Mutations in a minibinder designed against a bacterial major cold shock protein

The binder covered a face of the bacterial major cold shock protein where exposed aromatic side chains lay across neighbouring β-strands, bordered by loops bearing lysines and acidic residues. Cold shock proteins typically use this face to hold single-stranded nucleic acids. All structures and binding outcomes described here were computed rather than measured.

Target sequence: MTKYLSFVFYNACVIKKEEGVDVTGKVKWFNNEKGYGFIECDNLDDIFVHYSAIIKEGYKTLKEGSLVNFKLVETAKGLQALEVTDEVMTTA

Starting binder sequence: MKKKVYLSRKTNRQFIAQIFDIEREEGNGKEISDEEIDEIVEIVQKNGMSPDETLDFVLEIIKQ

Predicted structure:
Amino acid sequence: MTKYLSFVFYNACVIKKEEGVDVTGKVKWFNNEKGYGFIECDNLDDIFVHYSAIIKEGYKTLKEGSLVNFKLVETAKGLQALEVTDEVMTTA
Amino acid sequence: MKKKVYLSRKTNRQFIAQIFDIEREEGNGKEISDEEIDEIVEIVQKNGMSPDETLDFVLEIIKQ
Repeated sequence: MTKYLSFVFYNACVIKKEEGVDVTGKVKWFNNEKGYGFIECDNLDDIFVHYSAIIKEGYKTLKEGSLVNFKLVETAKGLQALEVTDEVMTTA
Repeated sequence: MKKKVYLSRKTNRQFIAQIFDIEREEGNGKEISDEEIDEIVEIVQKNGMSPDETLDFVLEIIKQ
């Protein structure tokens, strides 16, 4: 238990423990037709994202190279992103 | 040469496993063992396959 948590703390880009680790990463690859892809983040293995985890209205796809915020979880298959938001959009 | 998107061996294994699971939920899947997944990973790694090529390869396997 403690060893894998220490690993995440030591190597994670962002450390928050409240309800999952909030992380910012860059979309490495995303297939719009199938609705899944990968997010890259410094010092972490690539992170799987499925369209069902994307929080936005209507069109649930991600643009390659864009920044996203998400909750990082470890699954039996590897790292996965939940509650993915596209923060790079027009907030300014 | 030109840069392609590449996934590590670890990421490719996750990718392939996820494709099989998702396709099974959509009714297109077949059962796959860890050994069979590892064989596909080796092929993908040895051939330097991109995520798009890997996806097409696995989907073709599922169809057969």

The 64-residue binder met the target through its N-terminal loop and its first and third helices. Each variant was built from, and compared with, the best design so far, termed the reference, which was initially the starting binder. All mutations were in the binder.

Q14A/Q18N/D52N was predicted to impair binding. In helix 1, Q14 had lain against target K77 and G78 and hydrogen-bonded to the backbone of L79, whereas alanine only grazed K77. The shorter N18 kept target F48 but lost K77, and N52 in helix 3 exchanged a hydrogen bond to target W29 for one to N31. Removing the glutamine's backbone anchor plausibly contributed. The reference was unchanged.

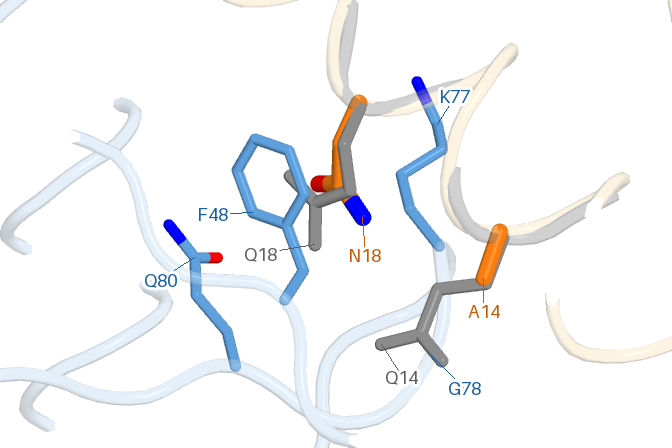
Q14A and Q18N near target F48, K77, G78 and Q80, with old side chains in gray, new ones in orange and target residues in blue. In every panel, a dashed line is a polar contact in that particular model; the discussion ignores those that don't recur across predictions.

With Q18N/D21E/D52N included, the binder was expected to underperform the reference. N18 retained its neighbours, and N52 hydrogen-bonded to both target W29 and N31. E21 touched target Y10 and K77 but lacked the salt bridge that D21 had made to K77, and binder E23 lost its bridge to target K34. These lost charge pairs may explain the decline, and the variant was dropped.

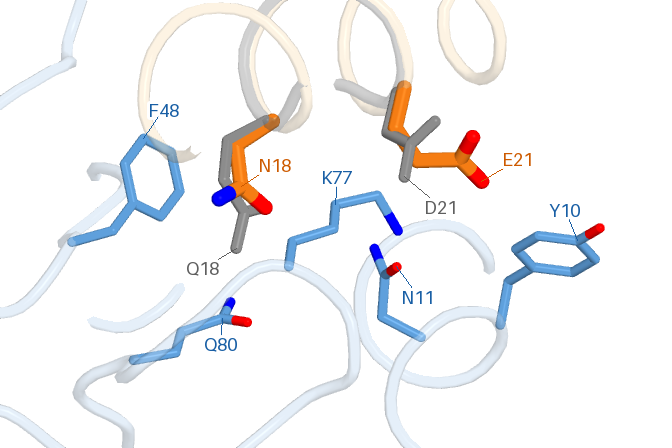
Q18N and D21E near target Y10, F48, K77 and Q80.

In the model, L7F/Q18N/I19E left the binder holding the target far less tightly. No reliable complex emerged, so only the former contacts could be read. The loop residue L7 had rested on target K28 and F38, and I19 on Y36. A bulkier ring at the first site or a charge against tyrosine at the second could have been disruptive. The variant was discarded.

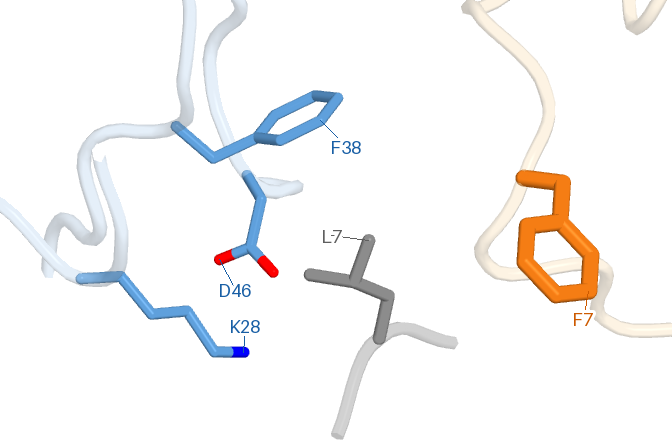
L7F, overlaid on the earlier pose, near target K28, F38 and D46.

K10N/E23D/L55M/L59F was predicted to impair binding severely, and its placement on the target was uncertain. K10 and E23 had formed salt bridges with target D45 and K34, respectively, which a neutral asparagine could not maintain and a shorter aspartate might not. L55 had nestled among target W29, N31, K34 and Y36, with L59 also on K34, so packing may have suffered too. The reference stood.

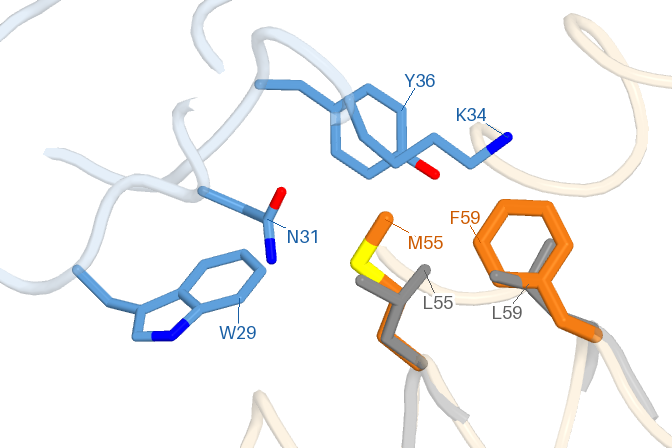
L55M and L59F, overlaid on the earlier pose, near target W29, N31, K34 and Y36.

Carrying V5A/L7W/P51K/L55I, the binder was expected to fall far short of the reference. No dependable binding arrangement was found. V5 and L7 had lain against target K28, and P51 and L55 against W29. Reshaping both nonpolar patches and adding a charge beside the tryptophan may have spoiled the fit. None of these mutations was kept.

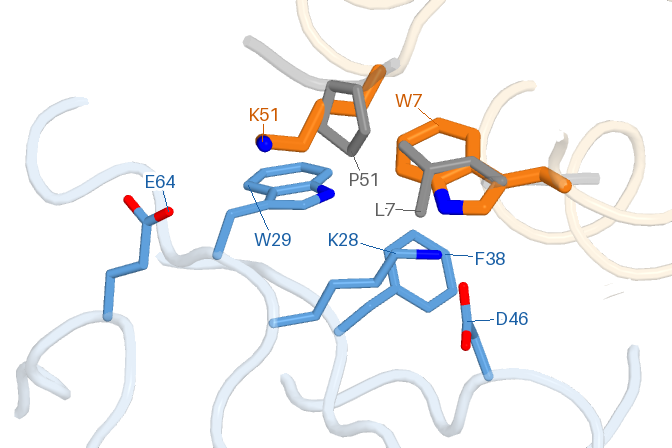
L7W and P51K near target K28, W29, F38, D46 and E64.

I19N/I22L/E23D/E26V left the binder with much weaker predicted binding and no well-defined position. I19 and I22 had covered target Y36, with I22 also reaching H50, while E23 had paired with K34 and E26 had only brushed it. A polar asparagine would probably cover the tyrosine poorly, although its effect could not be separated from the others. The variant was set aside.

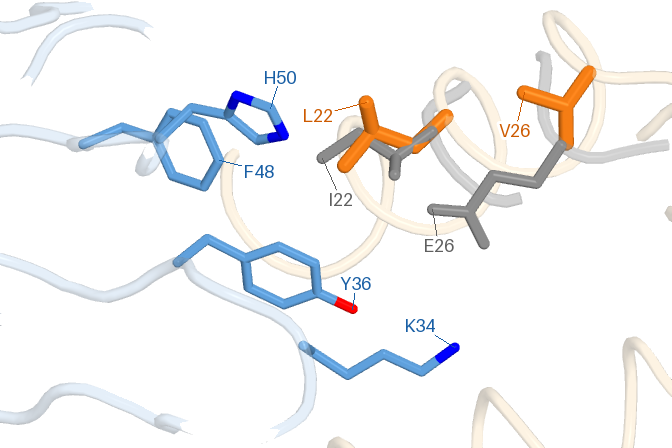
I22L and E26V, overlaid on the earlier pose, near target K34, Y36, F48 and H50.

T11S/D52A/L55V was computed to weaken binding greatly. S11 scarcely reached target F38 and D46, on which threonine had packed. A52 lost the hydrogen bond and most of the contact with target W29, and V55 kept only Y36 of the leucine's neighbours. Shrinking both helix 3 side chains likely left the tryptophan poorly covered. The reference was retained.

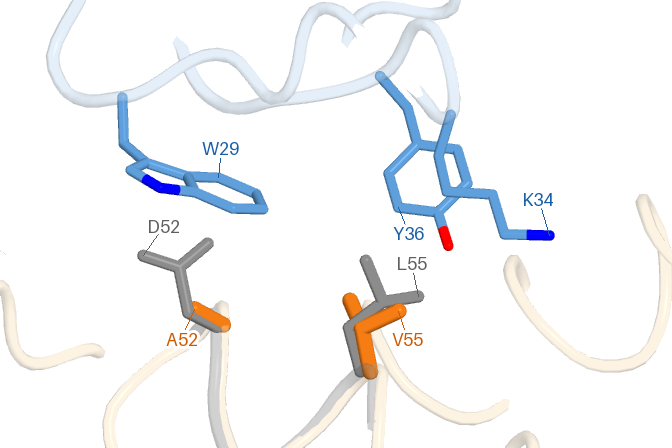
L55V and D52A near target W29, K34 and Y36.

With L7A/K10R/E23M/E26N, the binder was predicted to trail the reference by a wide margin, and no complex could be assigned with confidence. Alanine offered little to replace L7 on target K28 and F38, and methionine could not reproduce the E23 salt bridge to target K34. Arginine preserved the charge that had faced target D45, but its own effect was unknown. The variant was not pursued.

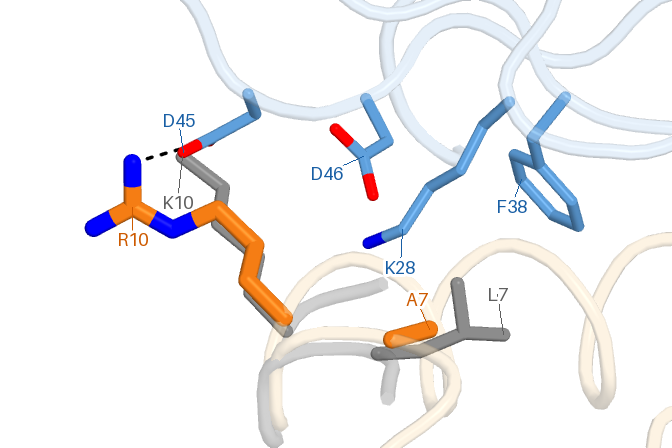
L7A and K10R near target K28, F38, D45 and D46.

According to the calculations, F15K/A17V/L59M left the binder far more loosely bound, without a trustworthy pose. F15 had sat in the middle of the aromatic face, on target W29, Y36 and F38, while A17 and L59 had touched the flanking K77 and K34. Burying a lysine charge among those rings seemed the likeliest cost. The reference again stood.

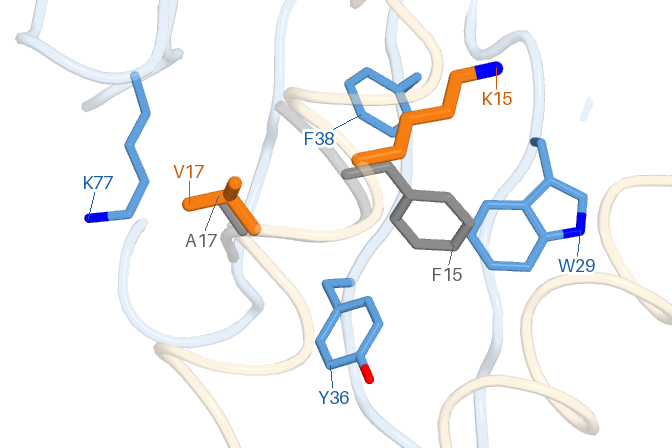
F15K and A17V, overlaid on the earlier pose, near target W29, Y36, F38 and K77.

K10L/I22V/L59M was predicted to impair binding markedly. L10 made little contact with target D45, and the salt bridge was gone. By contrast, V22 kept target Y36 and H50 and added F48, while M59 still lay on K34. The missing charge pair was the clearest loss, although it was not tested alone. The variant was rejected.

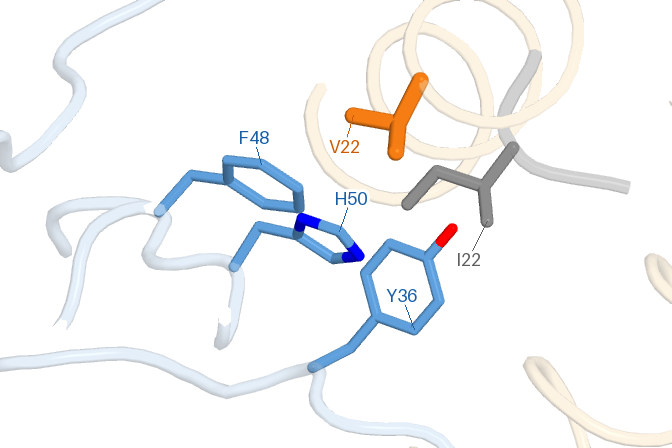
I22V near target Y36, F48 and H50.

With Q18N/P51A/D52N included, the binder was expected to outbind the reference. N18 still lay on target F48 and K77, A51 and N52 packed on W29, and N52 hydrogen-bonded to N31 instead of W29. Binder V5 reached target W29, and binder T11 and Q14 gained hydrogen bonds to the target's D46. Against this, binder Y6 lost its backbone bond to target K28, and E23 its salt bridge. Because Q18N/D52N had also appeared in poorer variants, the gain may have reflected P51A, the preservation of Q14 and D21, or both. This variant became the reference.

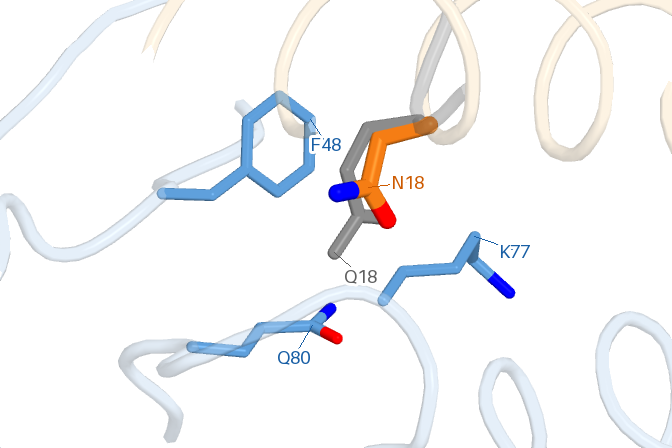
Q18N near target F48, K77 and Q80.

R9K/T11S/Q14M/E31P left the binder with weaker modelled binding. Binder positions 9 and 31 made no lasting target contact before or after. S11 kept the hydrogen bond to target D46 but lost F38. M14 spread over target F38, F48, K77 and G78 but could not make the glutamine's hydrogen bonds to the backbone of D46 and L79, suggesting that extra packing did not replace this polar anchor. The variant was dropped.

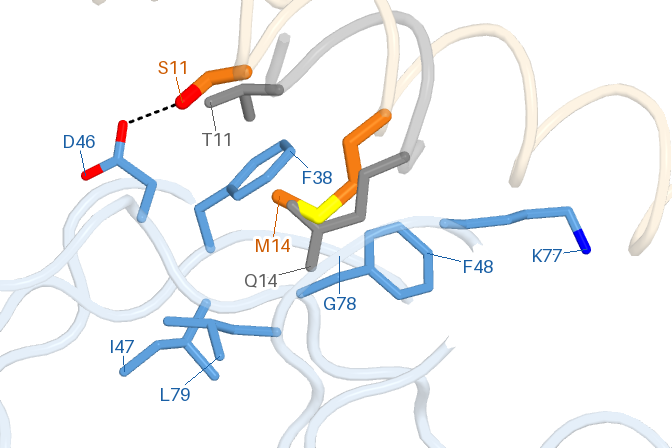
Q14M and T11S near target F38, D46, F48, K77, G78 and L79.

F15L/I19V/D21E was predicted to improve binding. L15 kept target W29 and F38 but gave up Y36 and F48, V19 still covered Y36, and E21 this time preserved the salt bridge to K77. Binder N52 regained its hydrogen bond to target W29. Smaller nonpolar side chains may have let the helix settle better on the rings, but the contacts did not clearly explain the gain. All three mutations entered the reference.

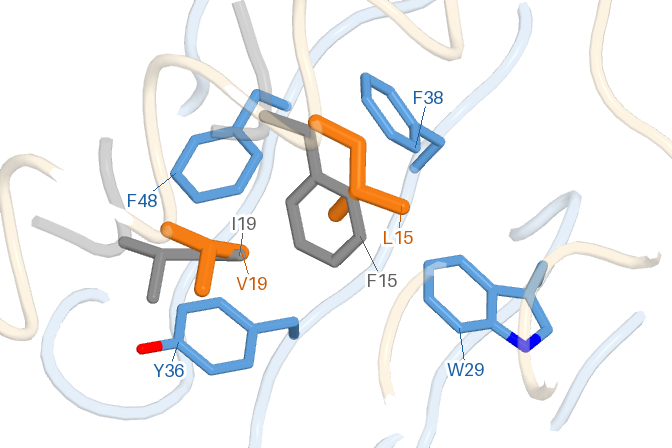
F15L and I19V near target W29, Y36, F38 and F48.

Bearing Q14F/V19F/L55Y, the binder was expected to underperform the reference badly, and it could not be placed reliably. Q14 had hydrogen-bonded to the target backbone, V19 had touched target Y36, and L55 had fitted between target W29 and Y36. Three added rings probably crowded this already aromatic surface, and phenylalanine could not supply the hydrogen bonds. The variant was discarded.

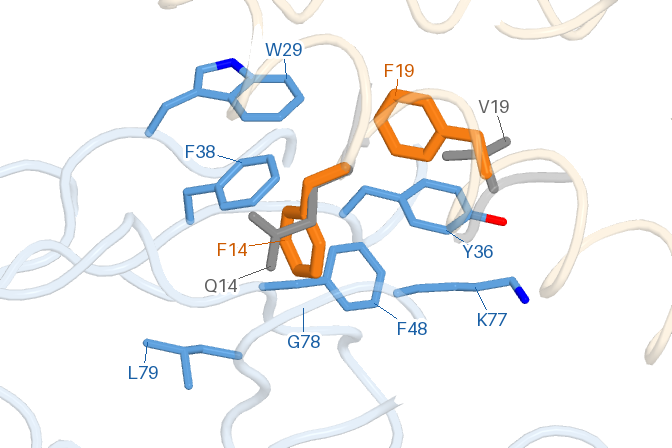
Q14F and V19F, overlaid on the earlier pose, near target W29, Y36, F38, F48 and L79.

K2N/T11W/N18E/L59W left the binder with a far lower predicted affinity and no credible docked structure. K2 had made no stable contact, but T11 had fitted against target F38 and D46, N18 against F48 and K77, and L59 against K34. Tryptophan was probably too large for position 11 and removed the hydroxyl that had bonded to target D46. The reference was kept.

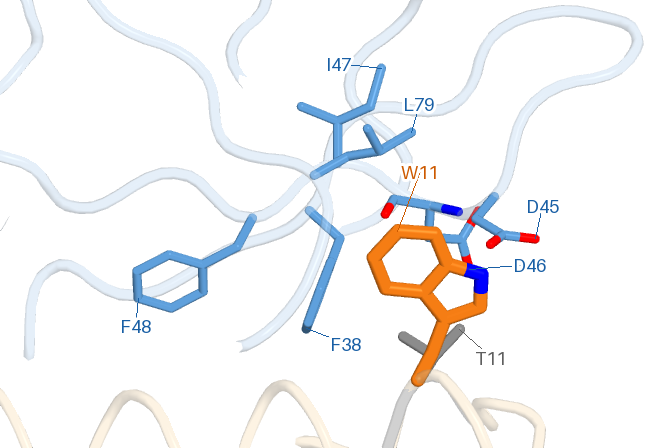
T11W, overlaid on the earlier pose, near target F38, D45, D46 and F48.

M1Q/K2P/T11S/I16V was computed to strengthen binding. Binder positions 1, 2 and 16 had no consistent target contact in either form, and S11 reproduced the threonine's packing on target F38 and D46 and its hydrogen bond to D46. Binder Q14 gained target F48 but lost its bond to the D46 backbone. These shifts did not account for the improvement, and T11S had also occurred in poorer variants. The mutations were adopted together.

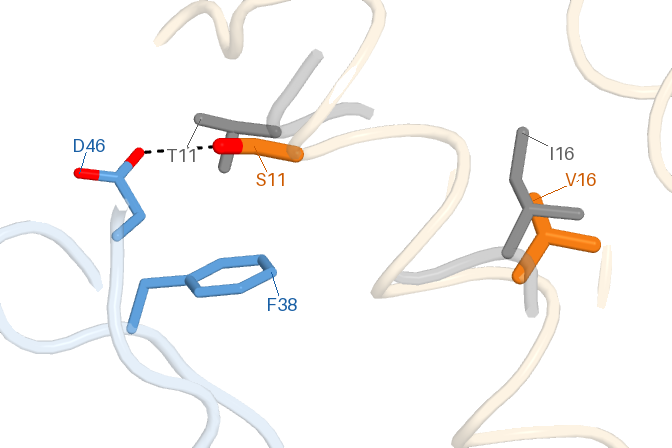
T11S and I16V with target F38 and D46.

The best design overall therefore carried M1Q/K2P/T11S/F15L/I16V/Q18N/I19V/D21E/P51A/D52N. It was predicted to bind far better than the starting binder, with a confidently modelled interface.

Final binder sequence: QPKKVYLSRKSNRQLVANVFEIEREEGNGKEISDEEIDEIVEIVQKNGMSANETLDFVLEIIKQ

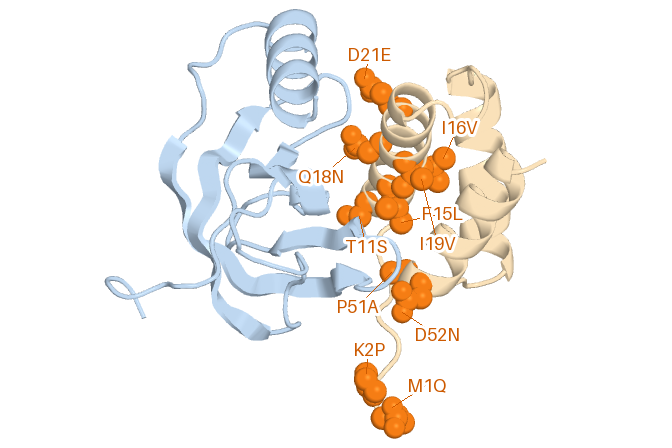
The final complex, with the target in pale blue, the binder in pale orange and side chains that differ from the start as orange spheres.

Because mutations were always combined, preferences at single positions remained inferences. The predictions favored covering the target's W29, Y36, F38 and F48 mainly with aliphatic side chains, namely L7, L15, V19, I22, A51 and L55 of the binder, with L59 beside target K34. They also favored specific polar partners around this core: a small hydroxyl side chain at position 11 for target D46, Q14 for the target's L79 backbone, and N52 for target W29 and N31. N18 lay against target F48 and K77, and E23 hydrogen-bonded to target Y36. At the rim, the favored design paired K10 with target D45 and an acidic residue at position 21 with target K77. The predictions argued against adding bulky aromatics to the interface, placing charges at positions 15 or 19, removing the Q14 amide or the K10 charge, and replacing L7 or L55.